The target was a bacterial DNA polymerase III subunit gamma/tau C-terminal domain-containing protein.

Target sequence: MPADIPALPAQDPDTLTAPQSFRDIAEMFREKQEMLLYSQLYNFMVPVSFAAGKIDIWLDPAGDSSAPGTIKKHLSDWTKTNWIISLVPENRKTAEMKTLADEDREAQQQKLANAANHPIVKDVLARFPGARLSTIRDIAKQN

Starting antibody Fv, numbered sequentially along each chain: VH: EVKLVESGGDLVKPGGSLKLSCAASGFTFSSYLMSWVRQTPDKRLEWVATIVKDGSRTYYPDSVKGRFTISRDNAKNTLYLQIDSLKSEDTAIYFCARLEGPGLEDYWGQGTSVTVSS VL: DIVMTQSPATLSVTPGDRVSLSCRASQTFFDDLHWYQQKSHESPRLLIKFISYRESGIPSRFSGSGSGSDFTLSINSVEPEDVGVYYCQNGFQATSTFGGGTKLEIK

The two are predicted to dock like this:
């Protein structure tokens, strides 16, 4: 009879799984080397709602108003699913809804704040007036 | 084939005003964000204005905000920069640039020279 | 504001040399790092976009690399027509900041 437990298929970077988040969608574009569209998704689009096959976004006015249509085409071709991307007005956006770029910048700032509270970092700052947190980050990573 | 031709640079006194123009050809002007970037005598490059495709939003660094006004006329394929309250530090070559994406200038004009001298 | 620092300020080389031009950002940012070349009496020209992607028509001797806050433009065999000033640019979001430039010259 067949083997005990079938192995899960190996993950191929070119074989697309269904994206489960807006970040997954942006990463698909980066992996496909669509860097202009990746930059639009990353820097200028705020996901207001996400469901399989449908995204509502607020597009920052600095963003490219033609990008959503092109993104829809690529995403639908790659996933073999008809995606719908809808632009929504700014009043649909809450303060917690951010671009991926803002999320990552805030996460990096929080990481630096947490490192500053590390006992080793506090000891270094107390002993070396003028030390910079960026310099101390390398010390903390070695732990 | 992409062509950007700036004009309107001049010698002006501090406190004066000047309007620069950039004539675009060889591409669909209304499909691109546009910017102005200046090069000061020390050869540094400084971005000074960006305008979105339909002209509904504009962006400036703090150093020029309130004095510089970028605008566009898509029917005439022309970009403008109004410079008010001119200062000596505004002395530069002003380049018109097409944006492939925000912060990504893929074609530059030849520039127009602005000199602010008392 | 993000400050972009380029080094060295001037690089004097012999044709055929392999060279590296450094660009450092005052903050970490992600992929919006671009490189421009300006030859004498010309306007800037886009060379490399998004750290490592050569613009169409740019010779393969030019390459870009880096991540976080440290970026490098490399020329693997300098030619006489490469003389000029090279600028890195942070194009993150709707803002734009250029480095001070590296002048490349032939000995």
């Amino acid at each position: 009879m067949p083997a005990d437990i079938p192995a899960l298929p190996a993950q191929d970077p070119d074989t697309l799984t269904a994206p489960q988040s807006f970040r997954d969608i942006a990463e698909m574009f980066r992996e496909k080397q669509e860097m202009l569209l990746y930059s639009q998704l990353y820097n200028f689009m705020v996901p207001v709602s996400f469901a399989a096959g449908k995204i509502d976004i607020w597009l920052d006015p600095a963003g490219d108003s033609s990008a959503p249509g092109t993104i829809k085409k690529h995403l639908s071709d790659w996933t073999k699913t008809n995606w719908i991307i809808s632009l929504v007005p700014e009043n649909r956006k809450t303060a917690e809804m951010k671009t991926l770029a803002d999320e990552d910048r805030e996460a990096q700032q929080q990481k630096l704040a947490n490192a500053a509270n590390h006992p080793i970092v506090k000891d270094v700052l107390a002993r070396f007036p003028g030390a910079r947190l960026s310099t101390i980050r390398d010390i903390a990573k070695q732990n | 084939e992409v062509k950007l031709v700036e004009s309107g640079g001049d010698l002006v006194k501090p406190g004066g005003s000047l309007k620069l123009s950039c004539a675009a050809s060889g591409f669909t002007f209304s499909s691109y964000l546009m910017s102005w970037v200046r090069q000061t005598p020390d050869k540094r490059l400084e971005w000074v204005a960006t305008i979105v495709k339909d002209g509904s939003r504009t962006y400036y660094p703090d150093s020029v905000k309130g004095r510089f006004t970028i605008s566009r006329d898509n029917a005439k394929n022309t970009l403008y920069l109004q410079i008010d309250s001119l200062k000596s530090e505004d002395t530069a070559i002003y380049f018109c640039a097409r944006l492939e994406g925000p912060g990504l200038e893929d074609y530059w004009g030849q520039g127009t020279s602005v000199t602010v001298s008392s | 504001d993000i400050v972009m620092t380029q080094s060295p300020a001037t690089l004097s080389v012999t044709p055929g040399d392999r060279v590296s031009l450094s660009c450092r950002a005052s903050q970490t940012f992600f992929d919006d790092l671009h490189w421009y070349q300006q030859k004498s009496h010309e306007s800037p020209r886009l060379l490399i976009k998004f750290i490592s992607y050569r613009e169409s028509g740019i010779p393969s001797r030019f390459s870009g690399s880096g991540s976080g806050s440290d970026f490098t433009l490399s020329i693997n065999s300098v030619e006489p027509e490469d003389v000029g000033v090279y600028y890195c640019q942070n194009g993150f979001q709707a803002t734009s900041t250029f480095g001070g430039g590296t002048k490349l010259e032939i000995k």

All structures and binding effects here were computed, and only experiments could confirm them.

The first step was light Y53N, and computed binding went down sharply. Light Tyr53 had rested against target Gln33 and Met35, whereas the variant could not be placed reliably. A small polar amide was probably a poor cover for the greasy methionine.

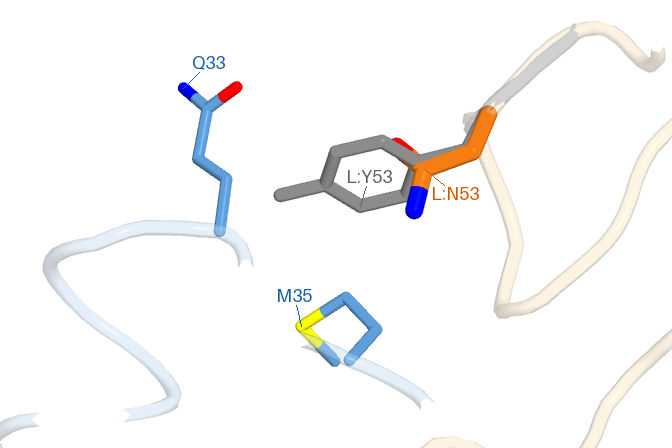
Light Y53N overlaid on the earlier pose, with the old side chain gray, the new one orange, and target Gln33 and Met35 blue. In every panel, a dashed line is a polar contact in that particular model; the discussion ignores those that don't recur across predictions.

Next came heavy Y59W with light F50Y, a pair the calculation strongly disfavored. Heavy Tyr59 had hydrogen-bonded to the backbone of target Ala62, and light Phe50 had covered target Met35, Leu36 and Ser39. No dependable structure emerged, and neither change could be blamed alone.

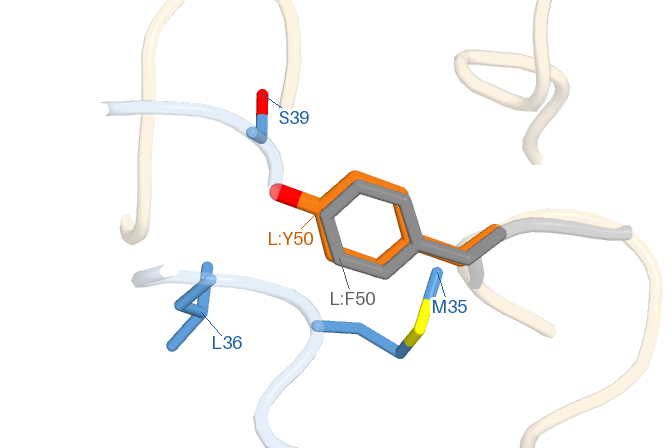
Light F50Y overlaid on the earlier pose, beside target Met35, Leu36 and Ser39.

With light Q93P, computed binding fell steeply. The glutamine had touched target Asn43 and hydrogen-bonded to target Asp102. The new pose was uncertain, but proline cannot donate that bond and may also have distorted the loop.

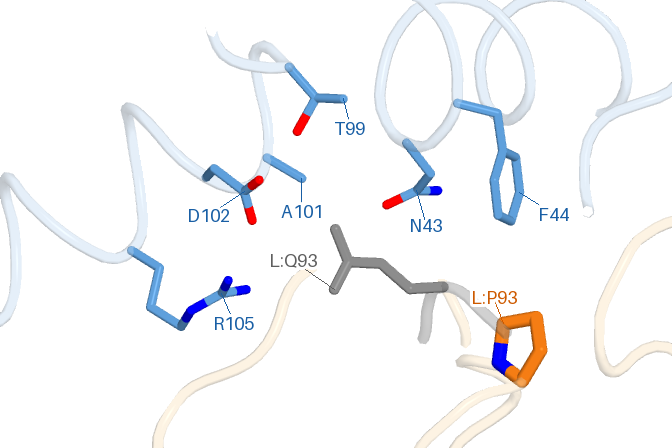
Light Q93P superimposed on the earlier pose, near target Asn43 and Asp102.

Combining light F30Y and F50Y was heavily disfavored by the calculation. Light Phe30 had lain against target Tyr42 and Asp104, and light Phe50 against the target's Met35 patch. The added hydroxyls may have been hard to bury, though there was no trustworthy pose to check.

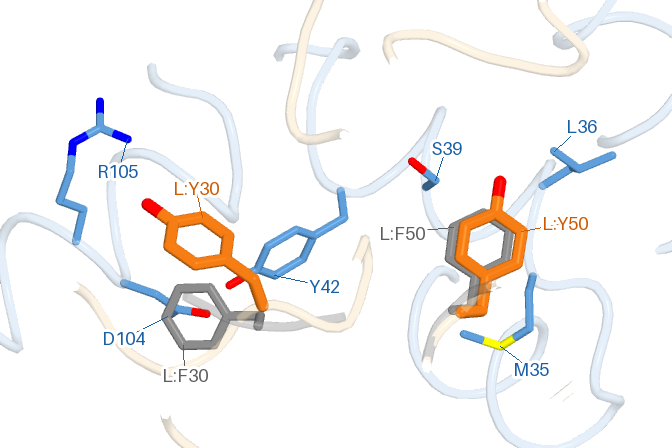
Light F30Y and F50Y overlaid on the earlier pose, with target Met35, Leu36, Tyr42 and Asp104.

Heavy E100M left computed binding about level. Both side chains leaned on target Leu36, suggesting that this contact did not need the charge. The starting sequence remained the working design.

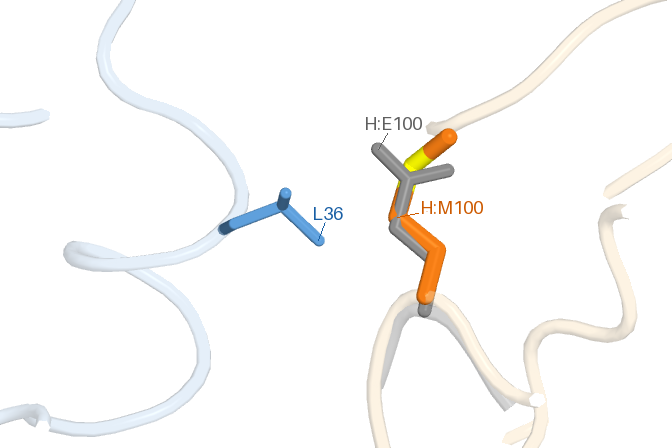
Heavy E100M beside target Leu36.

Heavy Y32F together with heavy P102L sent computed binding far down. Heavy Tyr32 had made no lasting contact, while heavy Pro102 had sat against target Phe44. Losing proline's rigidity was a plausible cause, but the changes came together and the variant's placement was unreliable.

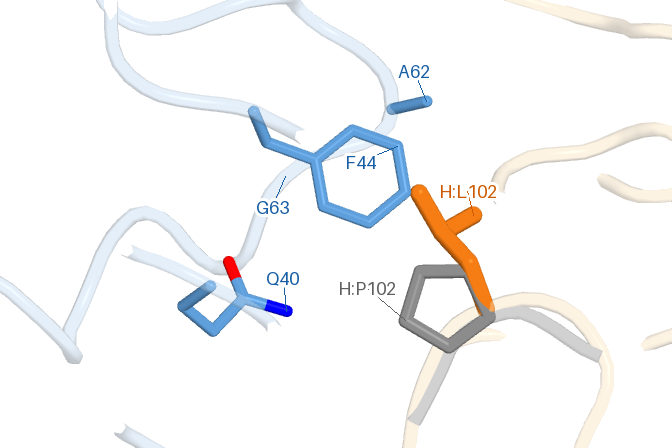
Heavy P102L superimposed on the earlier pose, near target Gln40, Phe44 and Ala62.

The calculation strongly disfavored light F50L on its own. Phenylalanine had spanned target Met35, Leu36 and Ser39, and with leucine no convincing pose was found. This stretch of helix seemed to need a broad, flat ring as well as hydrophobicity.

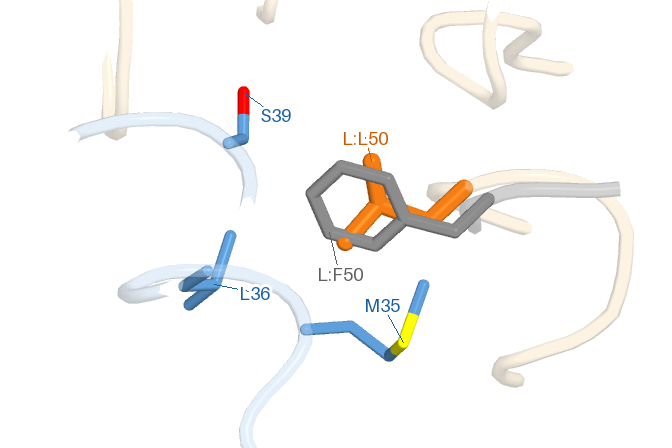
Light F50L with target Met35, Leu36 and Ser39.

The next step joined light D31I and Y53F, and computed binding went up. Light Asp31 had formed a salt bridge with target Arg30 and touched target Met35 and Tyr38. Isoleucine gave up the bridge and settled against target Tyr38, Ser39 and Tyr42, where the two rings plausibly suited a nonpolar side chain. Light Phe53 kept the tyrosine's contacts, and light Phe29 gained one with target Asp104. Both changes entered the working design, sharing the credit.

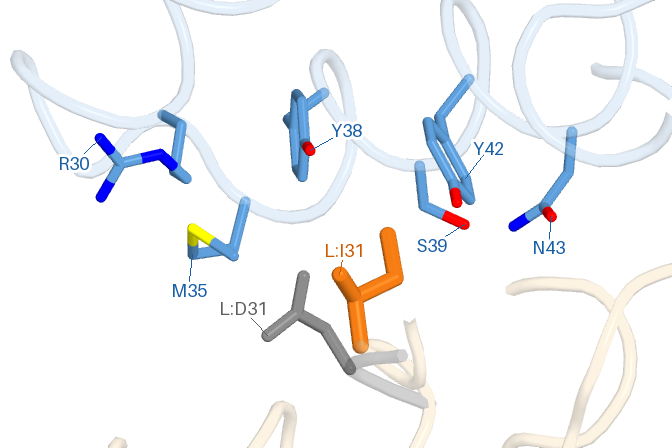
Light D31I among target Arg30, Met35, Tyr38, Ser39 and Tyr42.

Heavy Y59F with light Q27H made little difference to computed binding. Either ring at heavy 59 met target Ala62, and light 27 lost only a glancing contact with target Arg105. The hydroxyl and the amide appeared dispensable, and neither change was kept.

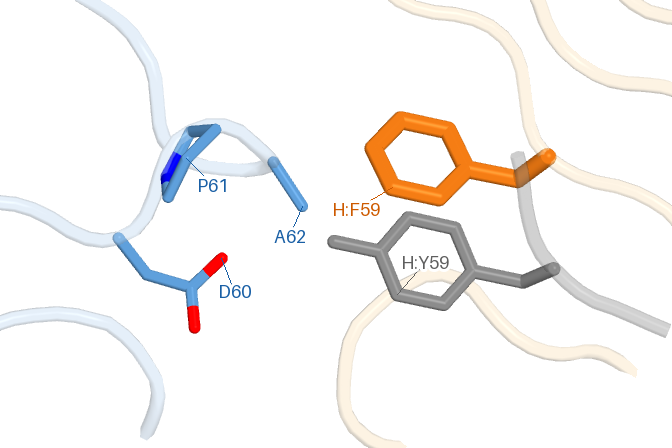
Heavy Y59F near target Asp60, Pro61 and Ala62.

Light F50L was then tried in the updated working design, and computed binding again dropped sharply. The ring's fit against target Met35, Leu36 and Ser39 gave way to an unresolved pose, so the nearby changes had apparently not made it expendable.

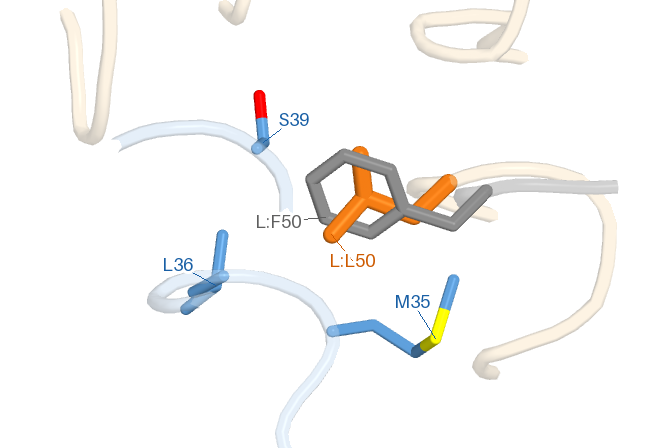
Light F50L beside target Met35, Leu36 and Ser39.

Light F29V was favored by the calculation. Light Phe29 had touched target Asp104 and Gln108 and made a backbone hydrogen bond to target Tyr42, yet valine had no stable contact at all. Instead, neighboring light Phe30 gained contacts with target Tyr42, Asp104 and Arg105, while light Asp32 lost its hydrogen bond to target Ser39. The smaller residue may have let the loop seat that neighboring ring better. Valine was carried forward.

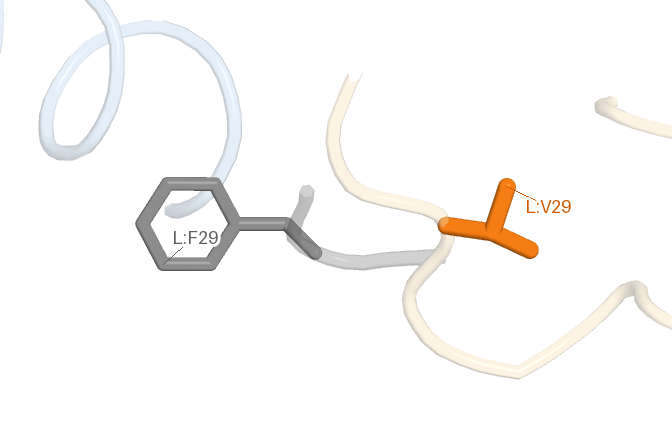
Light F29V, with the old binder overlaid on the new pose and no target residue near enough to draw.

Computed binding went down with heavy L33W. Leucine had only grazed target Ala62; tryptophan pressed against it, but heavy Tyr59 lost its own contact there. The bulky ring seemed to displace an existing partner.

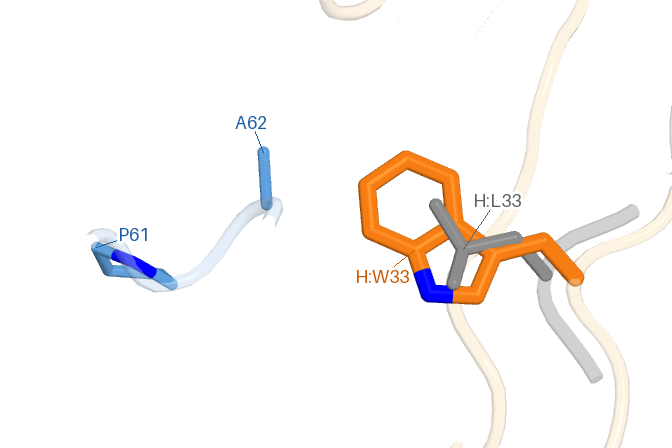
Heavy L33W next to target Pro61 and Ala62.

Pairing light F50L with light F92Q drove computed binding steeply down. This time leucine still reached target Met35, Leu36 and Ser39, while glutamine only brushed target Arg105, on which light Phe92 had rested. New contacts from heavy Leu33 and Pro102 to target Ala62 did not compensate. Since F50L was costly alone, the effect of F92Q stayed unclear.

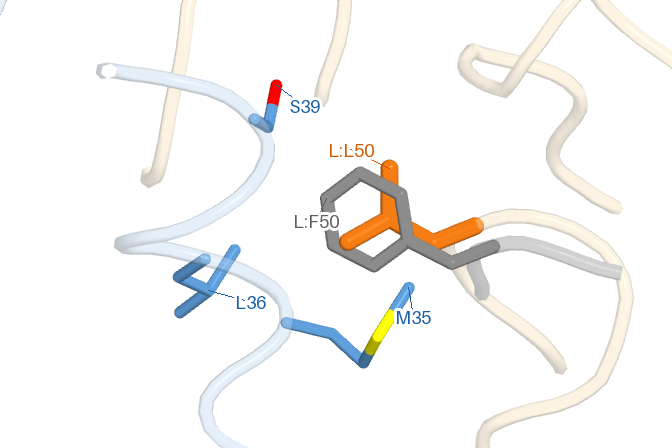
Light F50L against target Met35, Leu36 and Ser39.

The calculation disfavored light I31V. Isoleucine had reached target Tyr38, Ser39 and Tyr42, whereas valine met target Met35 and Tyr38. Light Asp32 regained its bond to target Ser39, but light Phe30 lost target Arg105. Isoleucine's extra carbon probably helped fill the space between the two tyrosines.

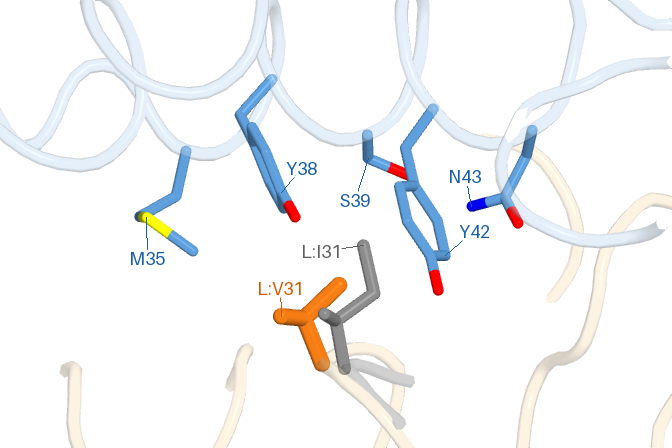
Light I31V among target Met35, Tyr38, Ser39 and Tyr42.

Heavy P102H lowered computed binding. Histidine touched target Phe44 just as proline had, and heavy Val52 even gained a contact with target Ala62. The contacts did not explain the loss; proline's hold on the loop shape might.

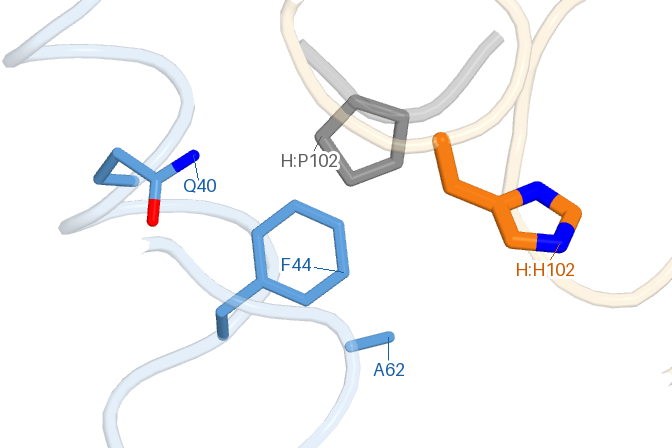
Heavy P102H near target Gln40, Phe44 and Ala62.

With heavy G101Q, computed binding rose. Glycine had offered no steady contact, whereas glutamine hydrogen-bonded to target Ser39 and lay against target Phe44, plausibly filling unused space. Heavy Arg57 gained a salt bridge to target Glu90, and heavy Leu33 and Val52 replaced heavy Tyr59 at target Ala62. Light Gln93 lost its contact with target Phe44 and its bond to the backbone of target Asn43. The change joined the working design.

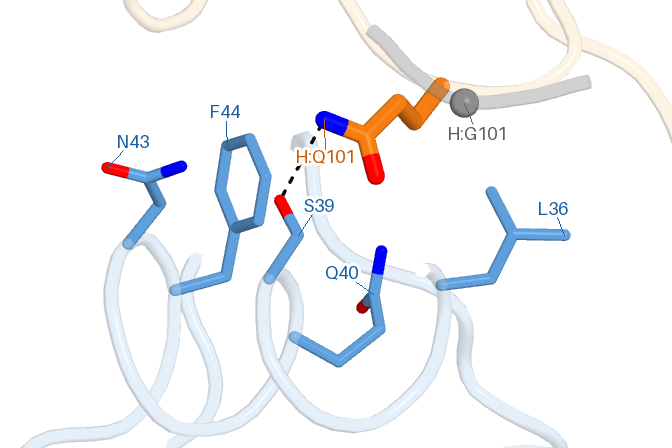
Heavy G101Q among target Leu36, Ser39, Gln40, Asn43 and Phe44.

Heavy R57W with light F53I left computed binding essentially unchanged. Tryptophan stayed on target Pro61 without the bridge to target Glu90, and isoleucine kept target Met35 but lost target Gln33. Heavy Tyr59 took target Ala62 back from heavy Leu33 and Val52, and light Gln93 recovered its bond to target Asn43. Gains and losses may have balanced, and the pair was not kept.

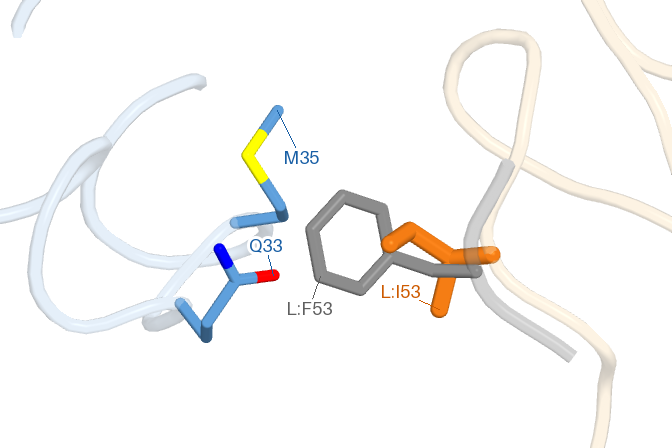
Light F53I beside target Gln33 and Met35.

The best design overall therefore carried light F29V, D31I and Y53F with heavy G101Q. Its computed binding was far above that of the start, and its interface was predicted with confidence.

Final sequence: VH: EVKLVESGGDLVKPGGSLKLSCAASGFTFSSYLMSWVRQTPDKRLEWVATIVKDGSRTYYPDSVKGRFTISRDNAKNTLYLQIDSLKSEDTAIYFCARLEQPGLEDYWGQGTSVTVSS VL: DIVMTQSPATLSVTPGDRVSLSCRASQTVFIDLHWYQQKSHESPRLLIKFISFRESGIPSRFSGSGSGSDFTLSINSVEPEDVGVYYCQNGFQATSTFGGGTKLEIK

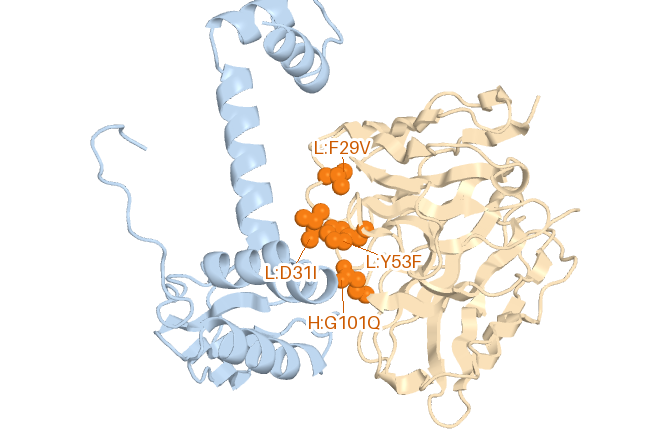
The whole final complex, with the target pale blue, the binder pale orange and side chains that differ from the start as orange spheres.

Taken together, the predictions favored nonpolar cover for the target's helical surface from Met35 to Tyr42. That meant phenylalanine at light 50 and 30, isoleucine at light 31, a hydrophobic side chain at light 53, and a compact valine at light 29. Polar partners completed the patch, with heavy Gln101 bonding to target Ser39 and light Asp32 to target Asn43. Around it, heavy Pro102 met target Phe44, light Phe92 met target Ala101 and Arg105, and heavy Lys53, never varied, paired with target Asp64.

The calculation tolerated methionine at heavy 100 and phenylalanine at heavy 59. It disfavored leucine at light 50, valine at light 31, asparagine at light 53, proline at light 93 and tryptophan at heavy 33, as well as every variant that replaced heavy Pro102 or included tyrosine at light 50.